# Mutating a nanobody against an acylphosphatase

The target is an acylphosphatase from the Parcubacteria group, possibly one domain of the full protein. The site consists of a beta strand and a neighbouring helix.

Target sequence: MRASILISGKVQGVFFRVSGLSLAQRFGLKCITKNKSDGTVQFIVGGEGINIEKFISWCNGGPPLAKVINVEVTWLNSLPKTDRSQAEK

Starting nanobody: QVQLVESGGGSVQPGESLRLSCQASGRGYDILAIAWYRQAPGKQRELVARITSGGRTTYGDSAWGRFTISRDNTRNTVYLQMTSLNVEDTAVYYCNGAERRPGYPSKVTYYWGRGTQVTVSS

The two are predicted to dock like this:
């Protein structure tokens, strides 16, 4: 599975990208990252969906100096795994 | 947008219990999960517990079997039952919601509540 993760807040210049790359490696995820000109941090991750979900959970908090306001995840090649789906209702 | 409102925080002594509530309100969107995070002074915000819309739970290391997350669908509320509290549990506790946008099934947005303070002291 692949996901694009966009993180807003006080998130640049706080070691977000370095910390995220290290964590992604520990989760066995392929990962690229960039600071965007609008002040956001982007990760693009690929791997097992459960490990991507663990990574997203970390992104919501970030490293100690970050102040995460918003996280937007776009799943690029499948719907996110849930216990429930809108399509099944 | 869904609004998340935390309540139930306060001051307690070590060994006591508290129950935090997170109530979701506003226009209905596809809520995938609600989670509790906490942030103590000088520390990063960390996951405490998560519950999905189908009831699957995940706990962070800090919970150590002392905390239980639950959902009351009739009240649209998620609870964090905290027992055996100690001074290291002192933090601001935040509710975080994962919401799928209508018409955009591949997009999920995460929103924060404003937080509720829990203080554990003698």
């Amino acid at each position: 599975m692949r996901a694009s993760i966009l993180i807003s807040g006080k998130v640049q210049g706080v070691f977000f990208r370095v910390s995220g790359l290290s964590l992604a490696q520990r989760f066995g995820l392929k990962c690229i990252t960039k600071n965007k000109s609008d002040g956001t941090v982007q990760f693009i991750v690929g791997g097992e969906g459960i490990n991507i979900e663990k990574f997203i959970s970390w992104c919501n908090g970030g490293p100690p100096l970050a102040k995460v306001i918003n996280v937007e995840v776009t799943w690029l090649n499948s719907l996110p795994k849930t216990d429930r789906s809108q399509a099944e209702k | 947008q869904v609004q998340l409102v935390e309540s139930g925080g306060g001051s307690v002594q070590p060994g006591e219990s508290l129950r935090l509530s997170c109530q979701a309100s506003g226009r209905g969107y596809d809520i995938l999960a609600i989670a509790w995070y906490r942030q103590a002074p000088g520390k990063q915000r960390e996951l405490v517990a998560r519950i999905t819309s189908g009831g699957r739970t995940t706990y962070g290391d800090s919970a150590w079997g002392r905390f239980t997350i639950s959902r009351d669908n009739t009240r649209n509320t998620v609870y964090l039952q905290m027992t055996s509290l100690n001074v290291e549990d002192t933090a601001v506790y935040y509710c975080n919601g994962a919401e799928r946008r209508p018409g955009y099934p591949s997009k999920v947005t995460y929103y924060w509540g404003r937080g509720t303070q829990v203080t554990v002291s003698s």

Every structure and binding effect here is predicted, not measured. Numbering runs sequentially along each chain rather than following an antibody scheme, and all mutations are in the binder.

Initially, Ser106, Val108 and Tyr110 of the binder's CDR3 loop pair backbone to backbone with target Trp75, Val73 and Val71. Binder Tyr37 and Trp112 lean against Asn60 in the target helix, and binder Arg56 forms a salt bridge with target Glu53.

## Step 1: Arginine 100 to histidine

Problem: Arg100 in CDR3 has no steady target contact. How does a shorter, mostly neutral histidine fare?

Solution: It ranks lower and is dropped. No reliable pose emerges, so contacts cannot explain why.

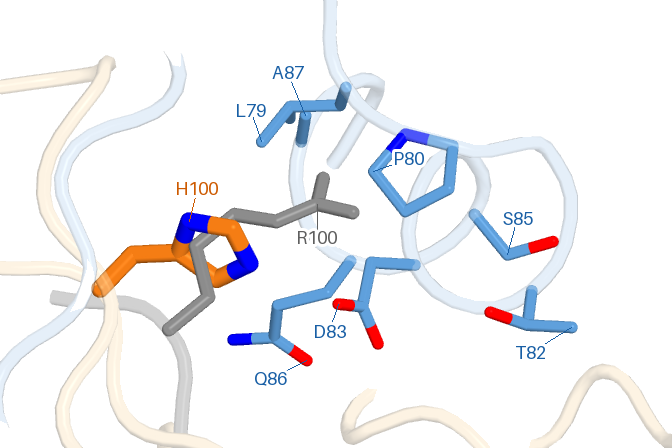
Arginine 100 (gray) to histidine (orange), with target residues including Asp83 and Gln86 (blue). In every panel, a dashed line is a polar contact in that particular model; some don't hold up in repeat predictions, and the text doesn't count them.

## Step 2: Glycine 55 to leucine, arginine 100 to proline

Problem: Neither Gly55 in CDR2 nor Arg100 consistently touches the target. What does replacing both do?

Solution: It brings a predicted loss and an uncertain pose. Both mutations restrict the backbone, which might distort the loops.

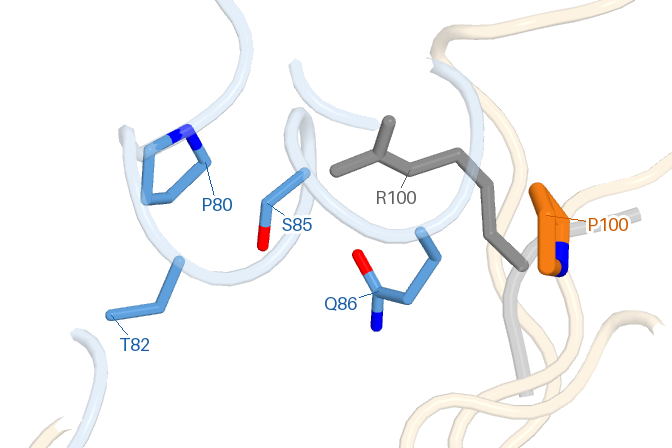
Arginine 100 to proline, with target Pro80, Thr82 and Gln86.

## Step 3: Arginine 50 to lysine, arginine 100 to glutamate, serine 106 to glutamate, valine 108 to leucine

Problem: Arg50 in CDR2 grazes target Ser57, Arg100 has no partner, and Ser106 and Val108 pair with the target strand. How does this combination rank?

Solution: Below the starting design, with no dependable pose. Added negative charge or altered strand pairing could be responsible.

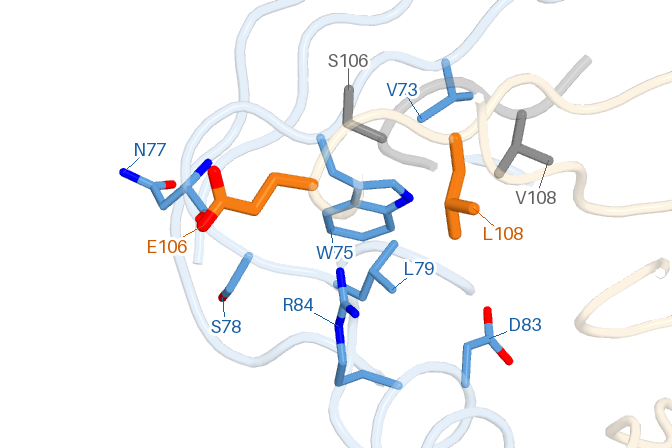
Serine 106 to glutamate and valine 108 to leucine, with target Val73 and Trp75.

## Step 4: Serine 106 to aspartate

Problem: Ser106 holds target Trp75 through its backbone. Does an acidic side chain matter?

Solution: The rank is about unchanged, so serine stays. The pose shifts but the backbone bond survives, which may explain the tie.

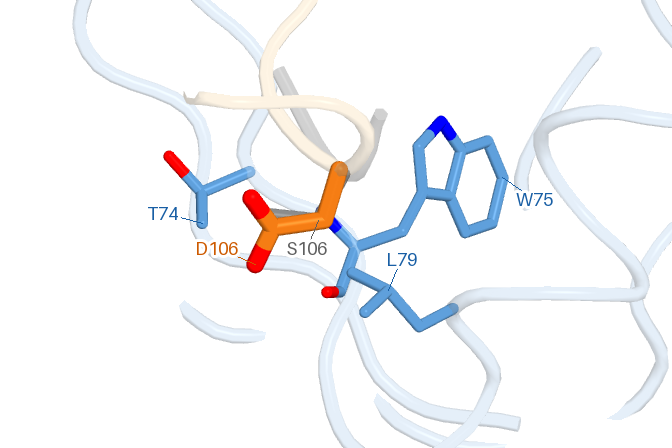
Serine 106 to aspartate, with target Thr74, Trp75 and Leu79.

## Step 5: Leucine 32 to isoleucine, serine 106 to isoleucine

Problem: Leu32 in CDR1 makes no lasting contact, and Ser106 only pairs with target Trp75. What do two isoleucines bring?

Solution: A predicted gain, and both enter the working design. Ile106 keeps the pairing and nestles against target Trp75 and Leu79, while binder Pro105 meets target Thr74. Ile32 has no steady contact, so the new packing is the likelier cause, though neither mutation is tested alone.

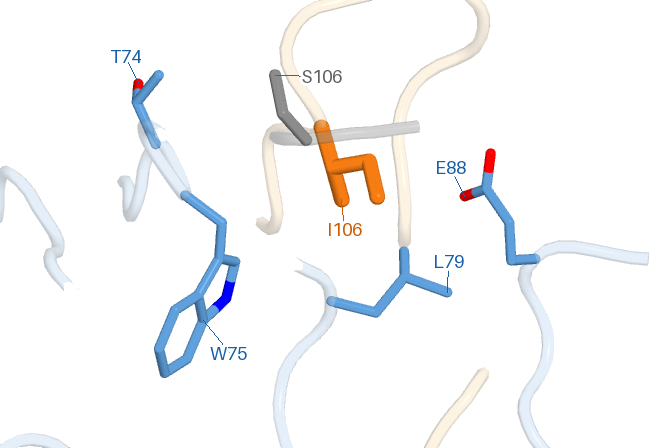
Serine 106 to isoleucine, with target Trp75 and Leu79.

## Step 6: Proline 102 to arginine, isoleucine 106 to asparagine

Problem: Pro102 in CDR3 has no steady partner, while Ile106 lies against target Trp75 and Leu79. How do polar replacements compare?

Solution: They score above the working design and are kept. Asn106 gives up target Leu79 but retains both contacts with target Trp75 and adds a hydrogen bond to its backbone. Target Thr74 loses binder Pro105 and regains a hydrogen bond from binder Lys107. These bonds may explain the gain, although Arg102, without steady contacts, could act indirectly.

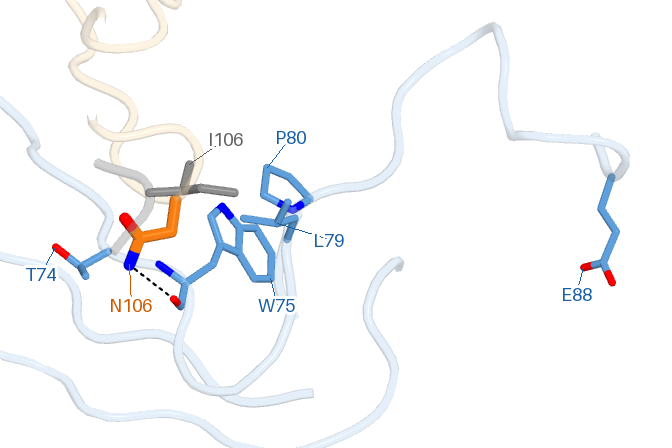
Isoleucine 106 to asparagine, with target Thr74, Trp75 and Leu79.

## Step 7: Valine 108 to threonine, tyrosine 110 to aspartate

Problem: Val108 pairs with target Val73. Tyr110 rests on target Ile56, Asn60, Val71 and Val73, and its backbone bonds to target Asn70 and Val71. What follows when both become more polar?

Solution: A large predicted loss, with no trustworthy pose. Aspartate probably fits poorly on the mostly hydrophobic patch between helix and strand, though threonine may contribute.

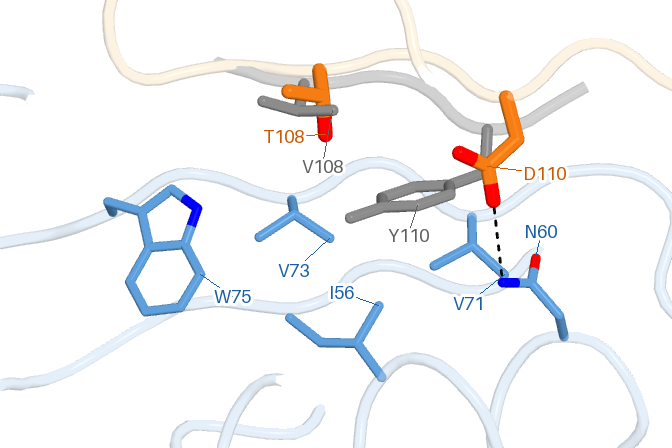
Valine 108 to threonine and tyrosine 110 to aspartate, with target Ile56, Val71 and Val73.

## Step 8: Proline 105 to arginine, lysine 107 to glutamine

Problem: In CDR3, Pro105 touches target Leu79, and Lys107 packs and hydrogen-bonds with target Thr74. What does moving the positive charge do?

Solution: The design is predicted to bind far worse. The pose shifts, Arg105 finds no stable partner, and Gln107 keeps only the packing. Lost contacts and lost proline rigidity may both matter.

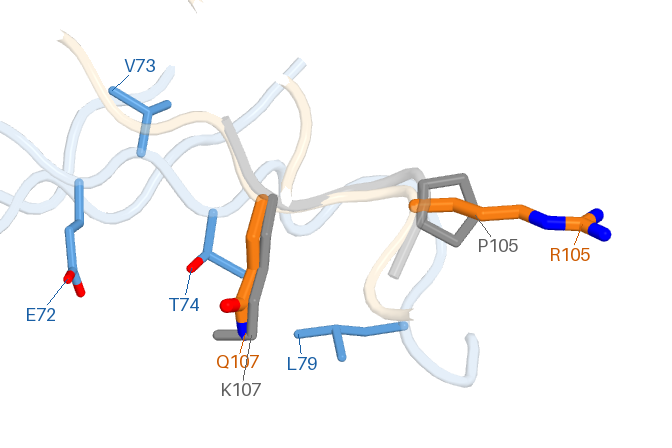
Proline 105 to arginine and lysine 107 to glutamine, with target Thr74 and Leu79.

## Step 9: Arginine 56 to serine, lysine 107 to proline, valine 108 to arginine, tyrosine 110 to arginine

Problem: Arg56 in CDR2 now lacks a steady contact, while the other three line the target strand from Asn70 to Thr74. How does this set fare?

Solution: It ranks far lower and cannot be placed reliably. Proline may bend the pairing segment, and two arginines probably suit the target's valines poorly.

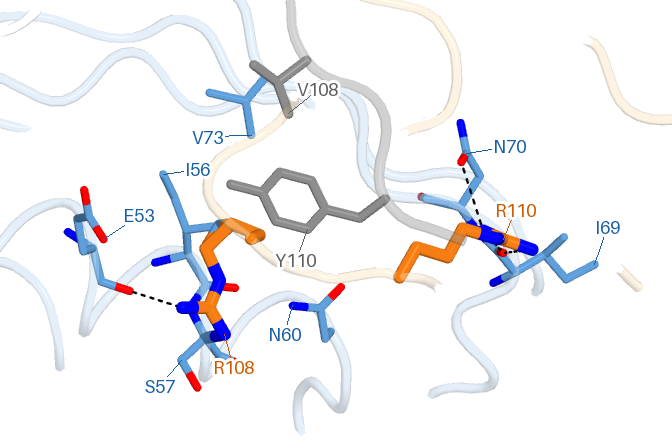
Valine 108 and tyrosine 110 to arginine, with target Ile56, Asn60 and Val73.

## Step 10: Arginine 56 to tyrosine, valine 108 to glutamate

Problem: Arg56 is unengaged, and Val108 pairs with target Val73. What do a ring and an acid change?

Solution: They make a poorer predicted binder. Tyr56 stays unengaged and Glu108 still pairs, but the pose shifts. Binder Tyr111 and Trp112 gain contacts, while Tyr37, Asn106 and Lys107 each lose one. Glutamate may support a strand less well than valine.

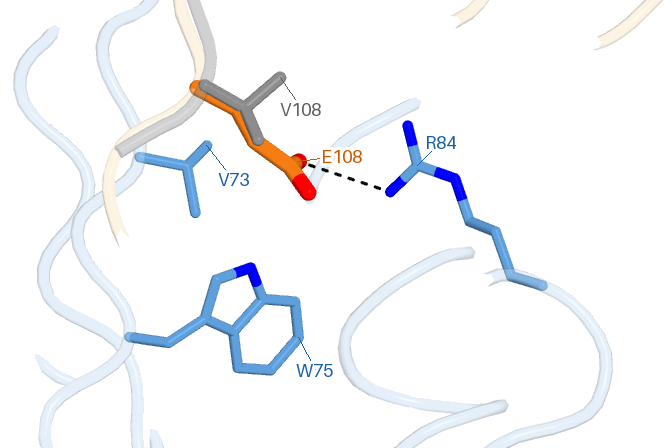
Valine 108 to glutamate, with target Val73, Trp75 and Arg84.

## Step 11: Isoleucine 32 to leucine, glutamate 99 to glycine

Problem: Neither Ile32 nor Glu99 in CDR3 holds the target. Does changing them move the rank?

Solution: Hardly, so the working design stands. The new residues make no steady contacts either. Asn106 loses two contacts with target Trp75 and Lys107 its bond to target Thr74, leaving the tie unexplained.

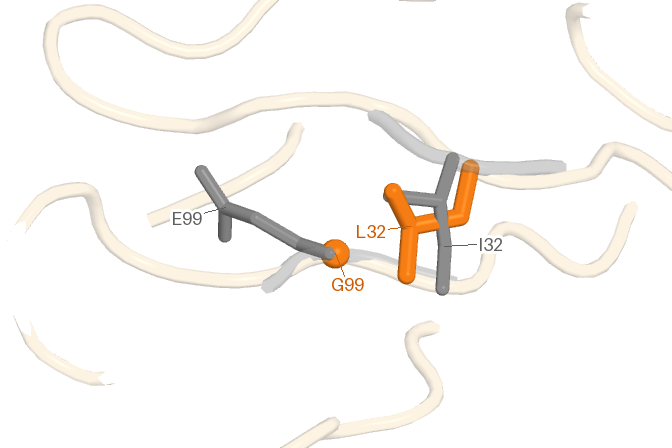
Isoleucine 32 to leucine and glutamate 99 to glycine, with no target residue close enough to draw.

## Step 12: Glutamate 99 to threonine

Problem: Glu99 has no lasting target contact. What does threonine alone do?

Solution: It scores below the working design, also without a contact. Binder Trp112 gains a bond to target Asn60, while Tyr37 loses its packing there and Lys107 its bond to target Thr74. The effect seems indirect.

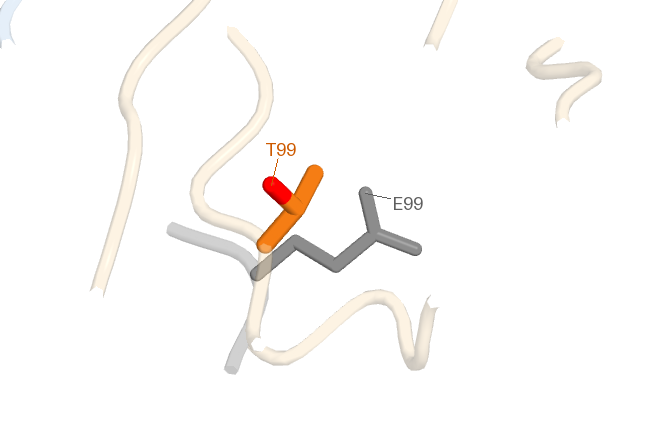
Glutamate 99 to threonine, with no target residue close enough to draw.

## Step 13: Tyrosine 110 to phenylalanine

Problem: Tyr110 spans target Ile56, Asn60, Val71 and Val73. Does its hydroxyl matter?

Solution: Removing it gives a predicted loss. Phe110 keeps the packing and pairing but loses the backbone bond to target Asn70, while Lys107 gains a salt bridge with target Glu72. The hydroxyl has no evident partner, so it may help by positioning the residue.

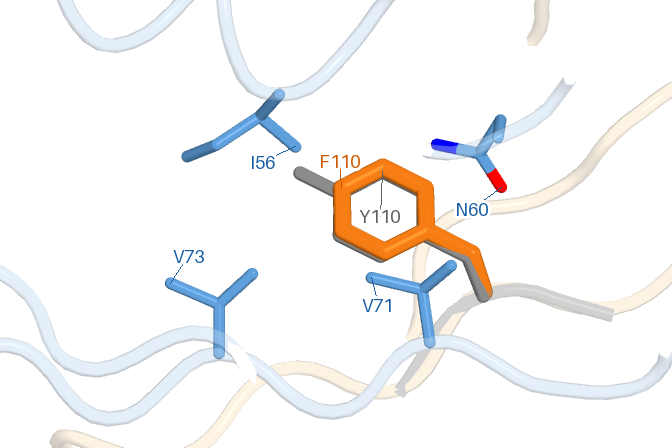
Tyrosine 110 to phenylalanine, with target Ile56, Asn60, Val71 and Val73.

## Step 14: Isoleucine 32 to leucine, asparagine 106 to aspartate

Problem: Ile32 is unengaged, while Asn106 packs and hydrogen-bonds with target Trp75. How do similarly sized replacements fare?

Solution: They rank far lower, with no settled pose. Leu32 is tolerated in step 11, pointing to aspartate, whose side chain cannot donate a hydrogen bond. Yet aspartate matches serine in step 4, so context probably matters too.

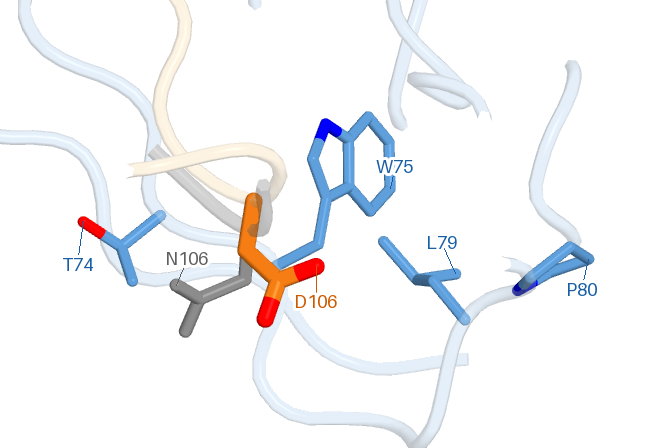
Asparagine 106 to aspartate, with target Trp75 and Leu79.

## Step 15: Tyrosine 110 to isoleucine

Problem: Tyr110 covers the patch between the target's helix and strand. How does a branched hydrophobic residue compare?

Solution: It makes a far poorer predicted binder, with no reliable pose. Together with phenylalanine's milder loss, this suggests the patch needs an aromatic ring's reach and shape.

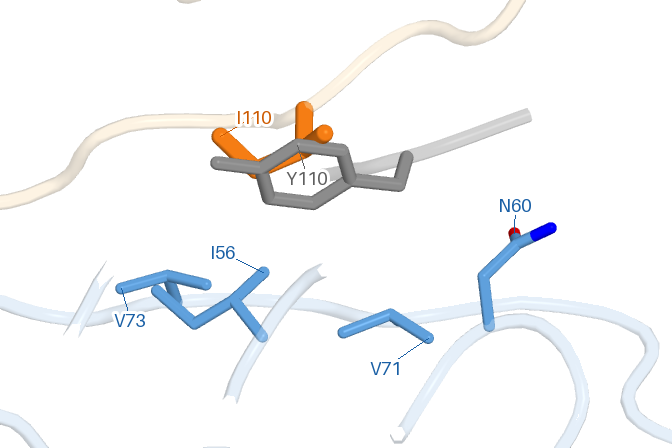
Tyrosine 110 to isoleucine, with target Ile56, Asn60, Val71 and Val73.

## Step 16: Isoleucine 32 to leucine, arginine 56 to aspartate, glutamate 99 to threonine, tyrosine 111 to asparagine

Problem: Tyr111 in CDR3 brushes target Asn70, and the other three have no steady contacts. What is their joint effect?

Solution: The design ranks higher, and all four are kept. In a shifted pose, Asn111 hydrogen-bonds to target Asn70, and binder Trp112 bonds to the backbones of target Asn60 and Ile69. Leu32 grazes target Ser85, Asp56 and Thr99 remain unengaged, and framework Tyr37 and Gln44 let go. Longer strand pairing may explain the gain, but no single mutation earns the credit, and Thr99 alone ranks lower in step 12.

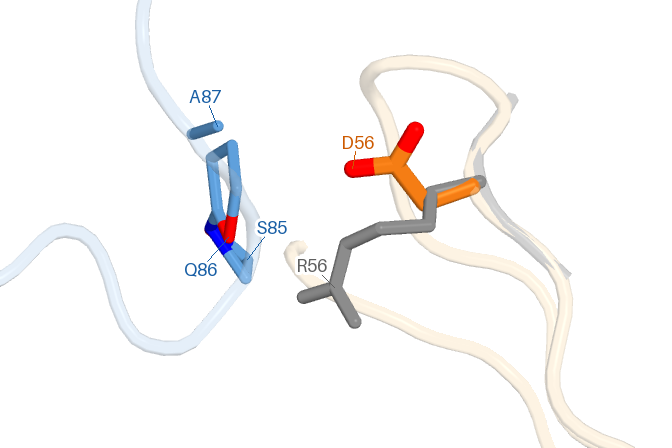
Arginine 56 to aspartate, with the old binder laid onto the new pose and target Ser85, Gln86 and Ala87 drawn.

## Step 17: Threonine 109 to alanine

Problem: Thr109 in CDR3 only skims target Asn70, Val71 and Glu72. What does trimming it do?

Solution: The design is predicted to bind better, and alanine is kept. The pose shifts, but the same light contacts remain and do not explain the gain.

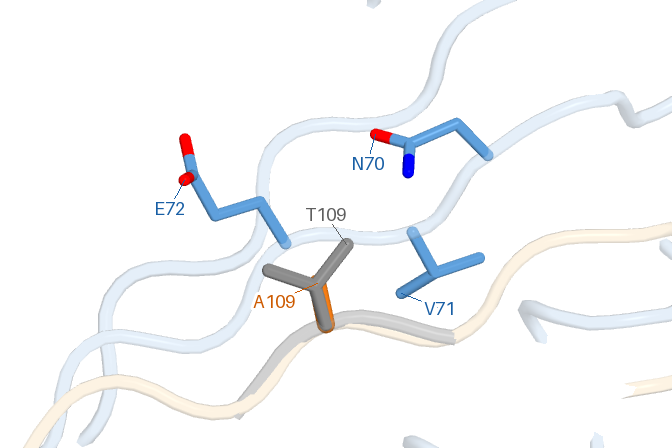
Threonine 109 to alanine, with target Asn70, Val71 and Glu72.

## The final design

Step 17 gives the best design, a far better predicted binder than the start. It carries Asp56, Thr99, Arg102, Asn106, Ala109 and Asn111, with position 32 back to leucine, and its interface is confidently modelled.

Final sequence: QVQLVESGGGSVQPGESLRLSCQASGRGYDILAIAWYRQAPGKQRELVARITSGGDTTYGDSAWGRFTISRDNTRNTVYLQMTSLNVEDTAVYYCNGATRRRGYPNKVAYNWGRGTQVTVSS

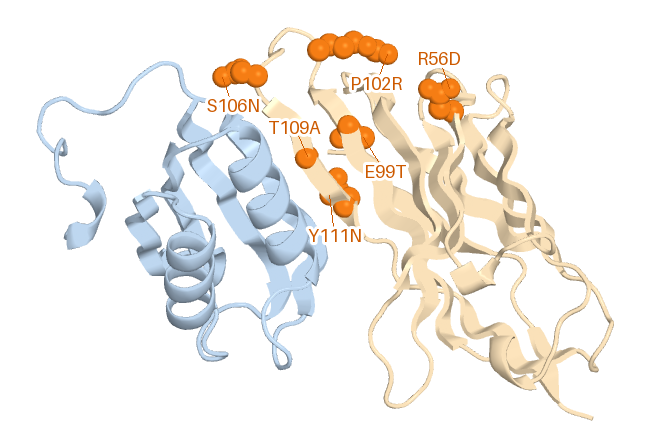
The final complex, with the target pale blue, the binder pale orange and side chains that differ from the start as orange spheres.

## What this target wants

The predictions favor a binder segment, residues 106 to 112, that pairs with the target strand from Trp75 to Ile69. Its anchor is Tyr110, whose ring bridges strand and helix and outranks both phenylalanine and isoleucine.

Around it, the favored design places a neutral amide at 106 for target Trp75, lysine at 107 for target Thr74, strand-forming valine at 108 and a small alanine at 109. An amide at 111 meets target Asn70, and the bulky framework Trp112 covers target Val68 and Ile69. Support for the choices at 106, 107, 108 and 111 comes from combined mutations, and Trp112 is never varied.

The predictions disfavor losing the ring at 110, and combinations that put charge at 106, 108 or 110 or replace Lys107. Every design replacing binder Arg100 also ranks lower, so a residue without steady contacts is not necessarily free to change.